Changing a minibinder against a surface-adhesin protein E-like domain

The target is a surface-adhesin protein E-like domain-containing protein from Neisseriaceae.

Target sequence: MMWKNALLALLLFSGSLYAQGRPGSETGFDMVKQGENPIYLSTIGVTEVPGKPDVIVYPMITNVTADIPDMRSAKGSSIVVTIEMNCRTGQGKMYGMKVYSEHFGRGTLKDDFSHLQGEQDASLPDLHKQPPLTPYLLAAAMACTTVGKPLGGTPDVMRDIINRGLAASRSRH

Starting binder: MKSEEEFKKEIKKKLKELRKAMKKYFKSGSEEDFEKFRSKAIETKDMVRERLSQNSSEKSPEFIFLLLQLYILMIFFGLYDP

Backbone model:
Amino acid sequence: MMWKNALLALLLFSGSLYAQGRPGSETGFDMVKQGENPIYLSTIGVTEVPGKPDVIVYPMITNVTADIPDMRSAKGSSIVVTIEMNCRTGQGKMYGMKVYSEHFGRGTLKDDFSHLQGEQDASLPDLHKQPPLTPYLLAAAMACTTVGKPLGGTPDVMRDIINRGLAASRSRH
Amino acid sequence: MKSEEEFKKEIKKKLKELRKAMKKYFKSGSEEDFEKFRSKAIETKDMVRERLSQNSSEKSPEFIFLLLQLYILMIFFGLYDP
């Protein structure tokens, strides 16, 4: 019975899915950049930092679907970067860059650049200035929403960011 | 042509400048600072692209990391979609 209901729901939205052109969509991963070499937030990978109530950690994943110029990351591989984000302040760091042989951080670990990268400052801009909706900002907003900690401490601002991102993605075709 | 070591030093310097421009844009929110950030990213990408067109295929892990770092910065912050 549930299979028939799921199939009916898919039929009702199937044209929208094709029109959005989101190859490589996967449960547990939310796309934050479409097109060539799409970027995902790993929603299943979001974790909270013990002792730091506003701080979360999450992977941002680039699936390689077209040659990255001069990088030699093979088509079919993925690049995983770890983000630490303070959902209240927007202070952030990126670190732990790794290359995996398959999409979504799967397969074998090909390169681990953690020691070269260290921890790099990647804080968000002032949200009250309505900064451009980048994949990085959208991922932060979505990750903070996942744990009930609205980015900037206000659920309305974060929901607006996410809704604008989803609407823009759906209208592109 | 510059040696790989000299080129790596140059790209590290450019990445440091790019991160500084990024930080300035994020603080100000101005279109002028965004364009400076975008221009620096494109300049750095063009420098890398020109060097690699010389068909030098073997790269150290550090050099590969610098190229990936540039690419990730550009796509995460909406500067370039190659």

Every structure and outcome here is computed, so calling a binder better or poorer reflects a prediction and not a measured affinity.

The first trial changes K59V, in a binder loop, and the result is neither a better nor a poorer predicted binder than the starting design. The lysine only grazes target R72, and valine finds no steady partner. Removing a positive charge near an arginine might seem useful, but the two are probably too loosely associated for it to matter. The starting design remains the parent.

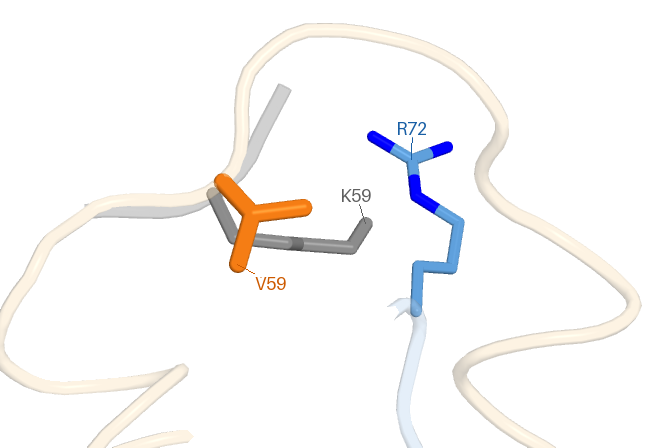
K59V beside target R72, with the old side chain in gray, the new one in orange and the target's residues in blue. Throughout, dashed lines are the polar contacts of just the one model drawn; the text follows the consensus of the predictions, so the two can differ.

Trial 2 makes D81E, in the binder's C-terminal loop, and predicted binding is essentially unchanged. The aspartate forms a salt bridge with target K33, while the longer glutamate keeps the charge but makes no lasting contact. That bridge appears dispensable, as exposed ion pairs often are. The parent stays.

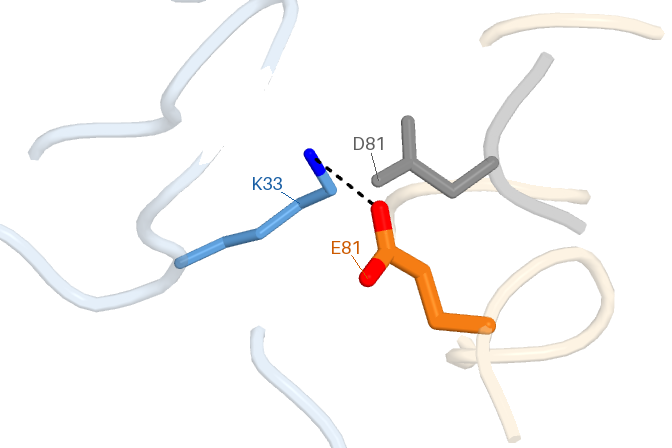
D81E and target K33, with the old binder laid onto the new pose.

Trial 3 pairs L68I with F76M, both in the binder's third helix, and gives a comparable predicted binder. Isoleucine keeps the leucine's contacts with target M71, M97 and F113 and adds I79. Methionine holds on to target M60, V81 and Y136, including the backbone hydrogen bond to Y136, but loses the phenylalanine's contacts with I39 and M94. Both sites seem to tolerate another hydrophobic shape, although a gain at one could hide a loss at the other. Neither change is kept.

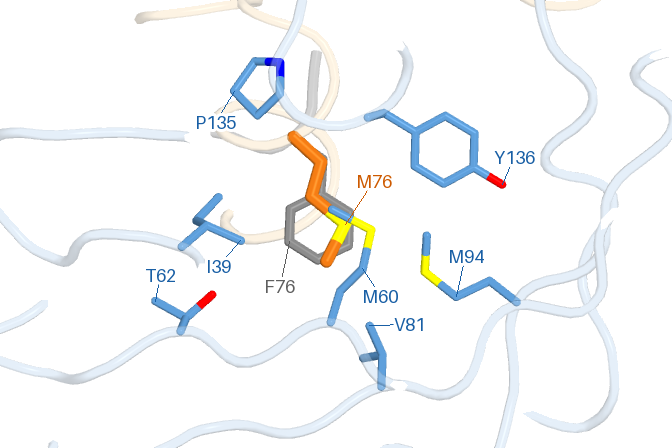
F76M among target I39, M60, V81, M94 and Y136.

With Y71F, also in the third helix, trial 4 comes out level with the parent in predicted binding. The tyrosine hydrogen-bonds to target N37 and packs against I68. Phenylalanine cannot make that bond, but lies against target N37, T62, I68 and I79. The broader packing may make up for the missing hydroxyl, and the parent is retained.

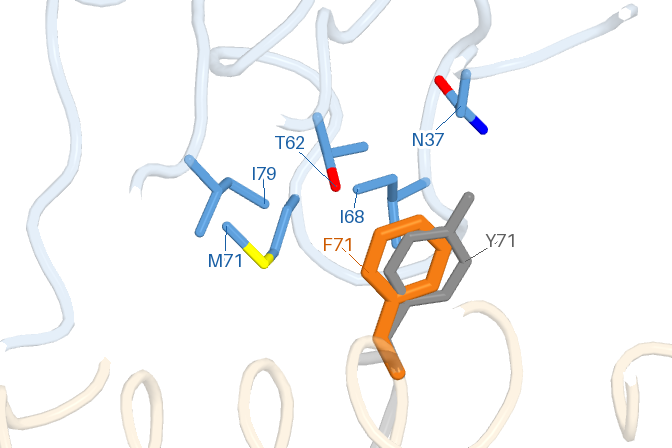
Y71F with target N37, T62, I68 and I79.

Trial 5 combines R49K in the second helix with F77Y in the third, and the design is no better or poorer a predicted binder. The arginine's faint contact with target D70 disappears, and either ring at binder position 77 rests on target Y136. These conservative changes leave the main packing much as it was, and they are dropped.

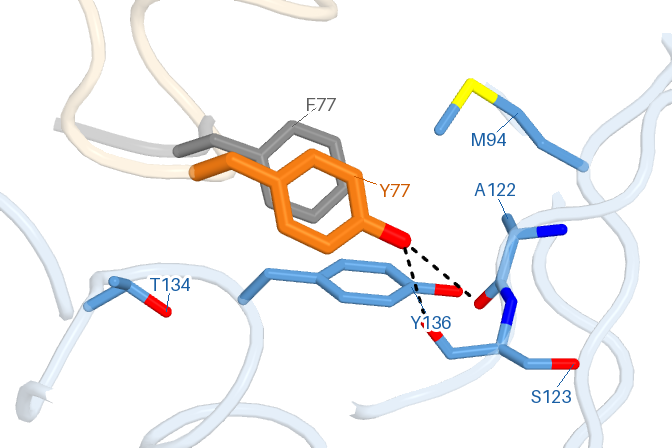
F77Y beside target Y136, with M94 and T134 also drawn.

M22Q, in the first helix, leaves predicted binding about the same in trial 6. Methionine and glutamine alike just brush target D121, so the more polar side chain gains no real partner. Binder F76 slips off target V81 and the D81 salt bridge opens, with no evident cost. The parent is unchanged.

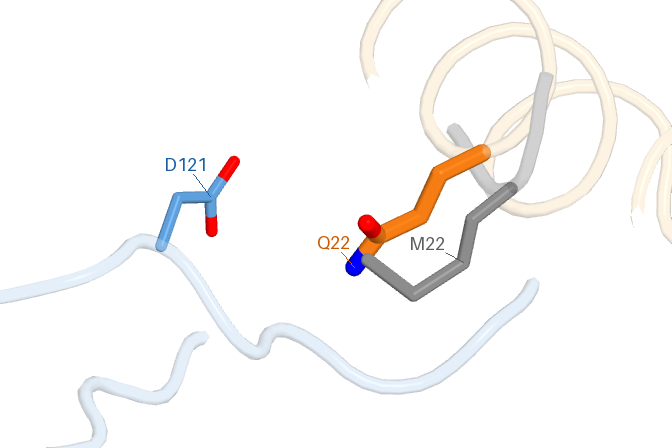
M22Q near target D121.

Trial 7 brings I75Q in the third helix together with G78N in the following loop, and this is a better predicted binder. The isoleucine packs against target K33 and I39. Glutamine gives up I39, but both packs against K33 and hydrogen-bonds to it, while the binder's D81 salt bridge to that lysine is lost. An amide suits a lysine neighbour, since it can accept a hydrogen bond while its methylenes lie along the lysine's stem. At position 78, glycine grazes target P135, and asparagine lightly touches L133, T134 and P135. The glutamine offers the more obvious explanation, but neither change is tested alone. Both are carried forward in the new parent.

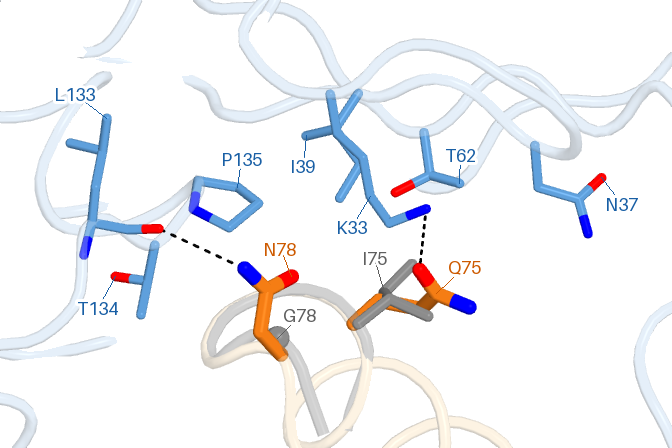
I75Q and G78N with target K33, I39, L133, T134 and P135.

In trial 8, G29Y in the loop after the first helix and F65S in the third helix yield a predicted binder on a par with this parent. Where glycine hardly reaches the target, tyrosine packs against P125, K129 and P131 and hydrogen-bonds to the backbone of D126. Serine at 65 still meets target F113 and L116, but loses the phenylalanine's reach to M97 and Q117, which binder Q69 picks up. Binder Y25 and F34 also leave target P125 and P132. Gains and losses may be cancelling, and neither change is adopted.

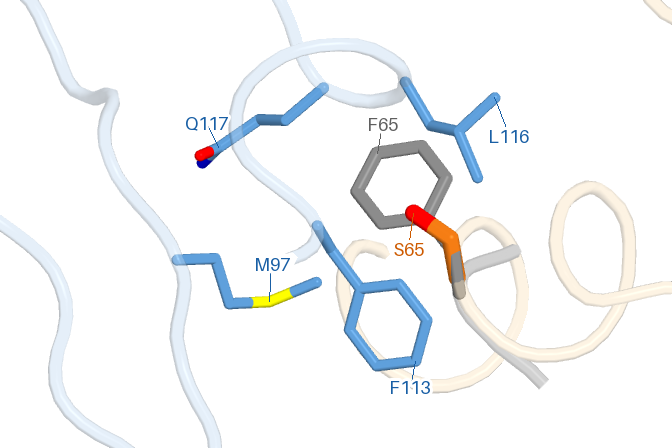
F65S facing target M97, F113, L116 and Q117.

Trial 9 makes Y25V, in the first helix, and the result is a far poorer predicted binder. The tyrosine packs on target P125, a favourable pairing of aromatic ring and proline, whereas the short valine has no steady contact. The same contact disappears in trial 8 without a penalty, but there Y29 covers the proline instead. The binder may therefore need a ring against this target loop, or valine, a weak helix former, may unsettle its own helix. Y25 is retained.

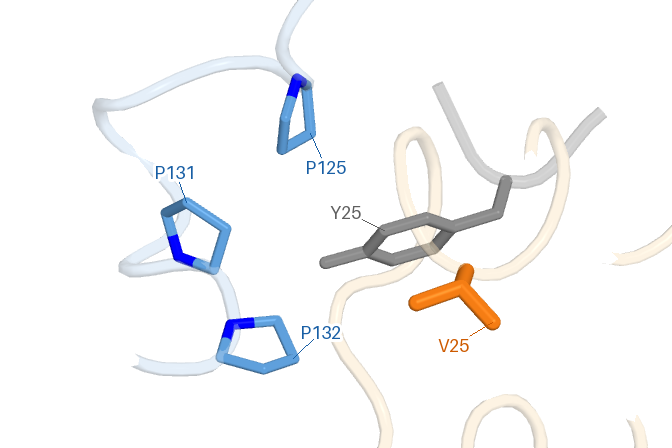
Y25V with target P125, P131 and P132.

L73I, in the third helix, makes trial 10 a better predicted binder. The leucine only skims target M94, and isoleucine has no steady target contact at all, so the contacts do not explain the gain. The branched side chain may alter how the helix sits within the binder, but that is a guess. The change joins Q75 and N78 in the new parent.

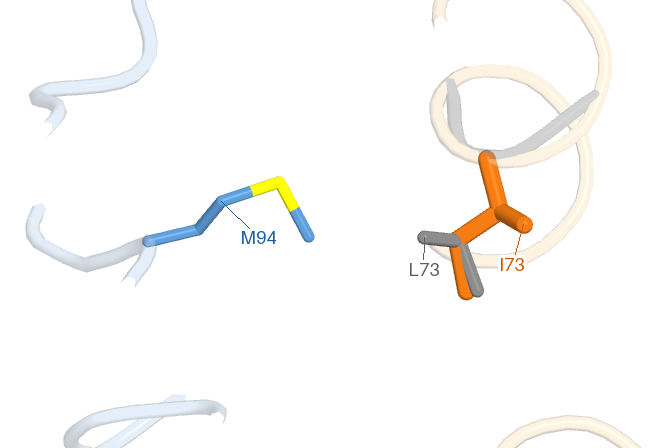
L73I near target M94.

Trial 11 joins T44L in the second helix with P61K in the third, and produces a poorer predicted binder. Neither residue at 44 holds a target contact. Proline at 61 lightly touches target F113 and L116, and lysine packs on F113, but binder F34 loses target P132 and binder L52 loses target D70. Proline often suits the start of a helix, so replacing it could shift the fold, though T44L could equally be responsible. Both are discarded.

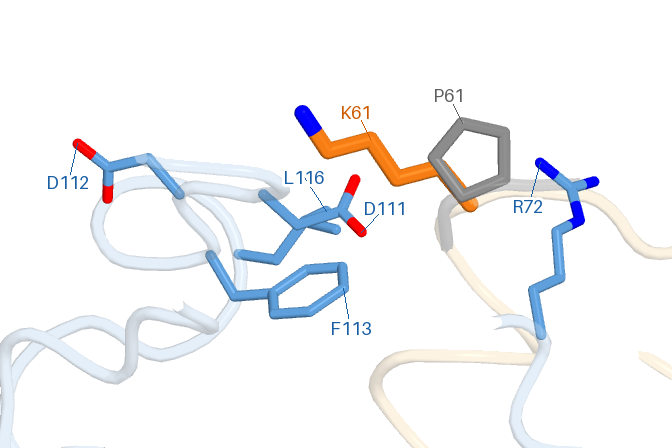
P61K with target F113 and L116, and R72, D111 and D112 also drawn.

Trial 12 tests Q69L, in the third helix, and it too is a poorer predicted binder. The glutamine, which hydrogen-bonds to target Q120 in the starting design, only grazes M97 and Q120 in this parent. Leucine packs against both, and new polar contacts appear elsewhere, including a salt bridge from binder R49 to target D70. Binder Q75, however, stops packing on target K33. That loss, or a greasy side chain against the amide of Q120, may outweigh the additions. Q69 stays.

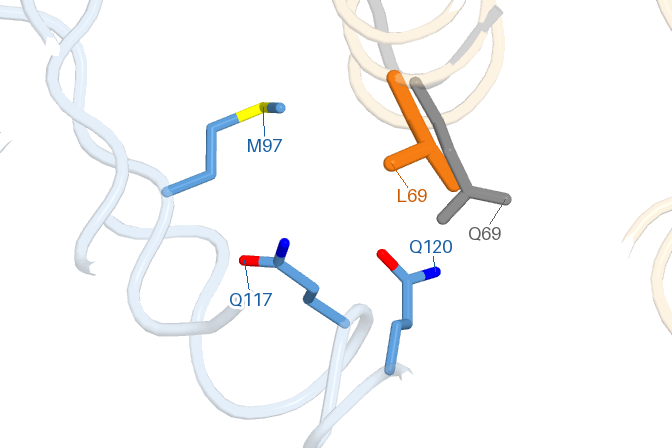
Q69L with target M97, Q117 and Q120.

For trial 13, L15Y in the first helix accompanies P61K, and the pair makes a poorer predicted binder. Position 15 has no steady target contact before or after, and lysine at 61 again packs on target F113 in place of the proline's light touch on F113 and L116. The contacts offer no clear reason for the decline, and the parent stands.

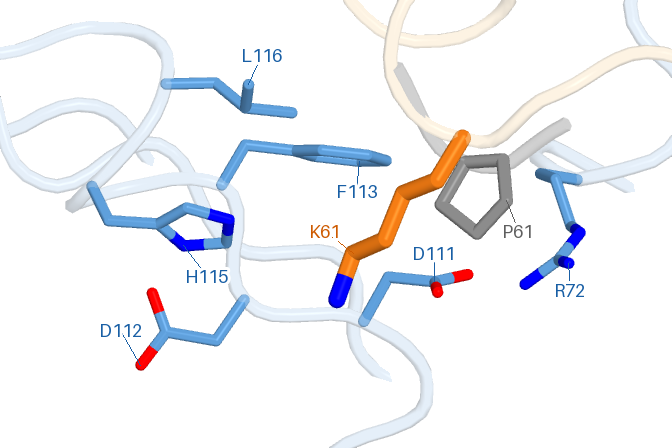
P61K with target D112, F113, H115 and L116.

Trial 14 changes F65I and Y71R, both in the third helix, giving a far poorer predicted binder. Isoleucine keeps target F113 and L116 but loses M97 and Q117. Arginine gives up the tyrosine's hydrogen bond to target N37 and its packing on I68 and M71, merely brushing I68, P69 and M71. Binder L52, E62 and I72 lose contacts too. Since phenylalanine is tolerated at 71 and serine at 65 costs nothing when paired with Y29, a charge replacing the ring at 71 is a plausible culprit, but the changes are not separated. Neither is kept.

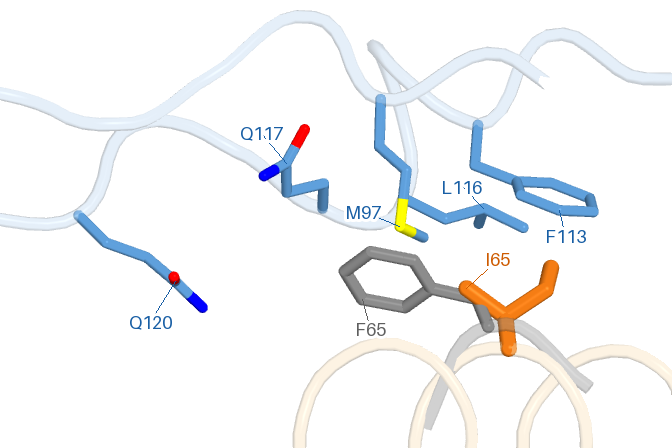
F65I facing target M97, F113, L116 and Q117.

L15Y on its own, in trial 15, is a poorer predicted binder. Neither side chain steadily touches the target, so the cost may lie in fitting a larger ring into the binder's own structure. This change could account for trial 13 without any contribution from P61K. L15 is retained.

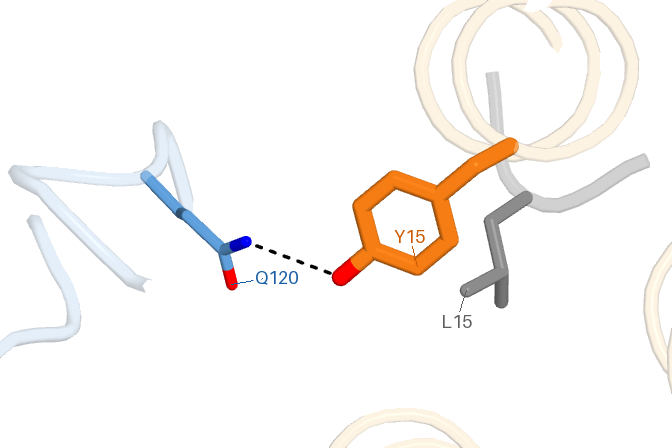
L15Y with target Q120.

Trial 16 combines Q69L with F76Y, and the design is a poorer predicted binder. Leucine again packs on target M97 and Q120, and binder Q75 again leaves target K33. Tyrosine at 76 keeps target I39, M60 and M94 and the packing and backbone bond with Y136, but loses V81. Because Q69L is unfavourable alone, this says little about the tyrosine. The parent is kept.

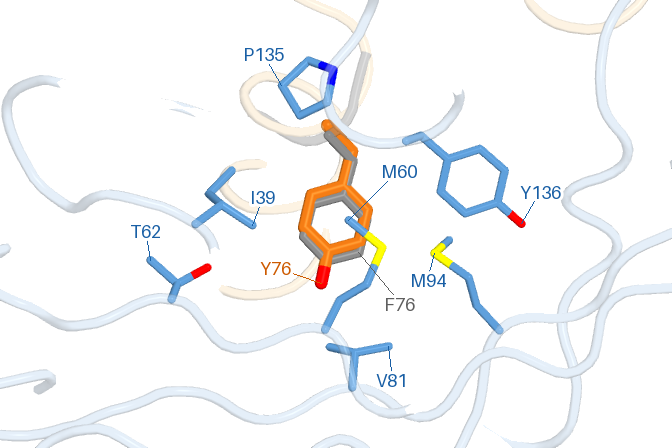
F76Y among target I39, M60, V81, M94 and Y136.

A poorer predicted binder also comes from trial 17, which pairs L67Y with F76Y in the third helix. Leucine at 67 grazes target D70, while tyrosine packs on target I68 and P69. Y76 preserves the phenylalanine's contacts, yet binder L52 loses target D70 and binder Q75 loses target K33. A hydroxyl may sit badly in the hydrophobic pocket around position 76, or the larger ring at 67 may nudge the helix. Neither change is carried forward.

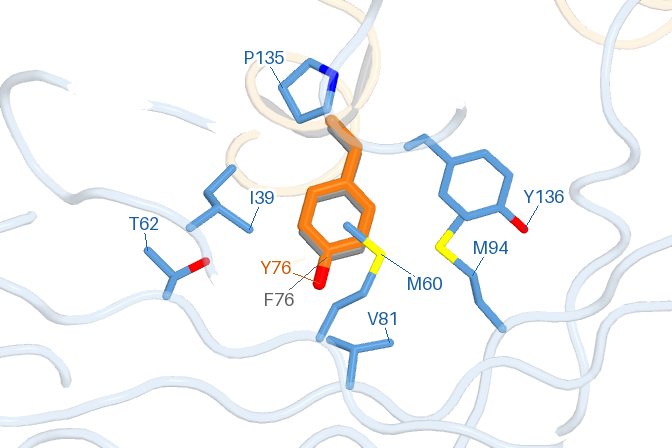
F76Y with target I39, M60, T62, V81, M94 and Y136.

The best design overall is the one from trial 10, carrying L73I, I75Q and G78N, and it is a far better predicted binder than the starting design, with a confidently modelled interface.

Final binder: MKSEEEFKKEIKKKLKELRKAMKKYFKSGSEEDFEKFRSKAIETKDMVRERLSQNSSEKSPEFIFLLLQLYIIMQFFNLYDP

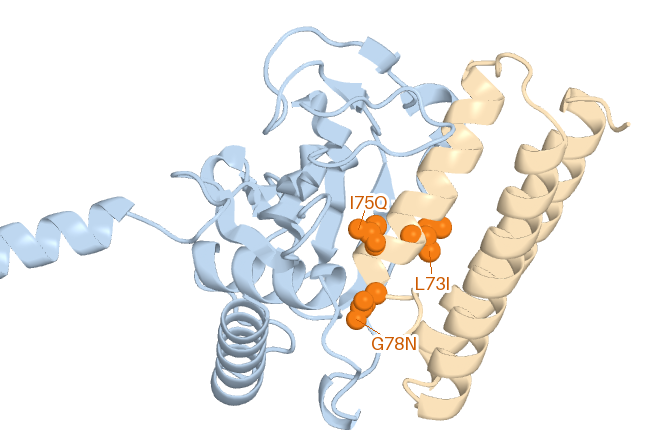
The whole final complex, with the target in pale blue, the binder in pale orange and the side chains that differ from the start as orange spheres.

The predictions favor a hydrophobic face on the binder's third helix. Binder F65, L68 and I72 together cover target M71, I79, M97, F113 and L116, while F76 sits among target I39, M60, V81 and M94 and makes a backbone hydrogen bond with Y136, on which binder F77 also rests. Isoleucine at 68 with methionine at 76 is tolerated, and position 71 accepts either tyrosine or phenylalanine against target N37 and I68. Away from that helix, binder Y25 on target P125 appears especially important, with F26, S28 and F34 meeting the same long stretch of target from A122 to P132.

At the margins, the predictions favor glutamine at 75 against target K33, where the final model shows packing rather than the earlier hydrogen bond, together with asparagine at 78. They also favor isoleucine at 73 and keeping Q69 and L15, while the D81 salt bridge is expendable. They argue against valine at 25, leucine at 69 and tyrosine at 15, each tested alone, and less surely against R71, I65, K61, L44, Y67 and Y76, which appear only in combinations. Added contacts do not by themselves make a better predicted binder, and residues that hardly touch this target can still shift the prediction either way.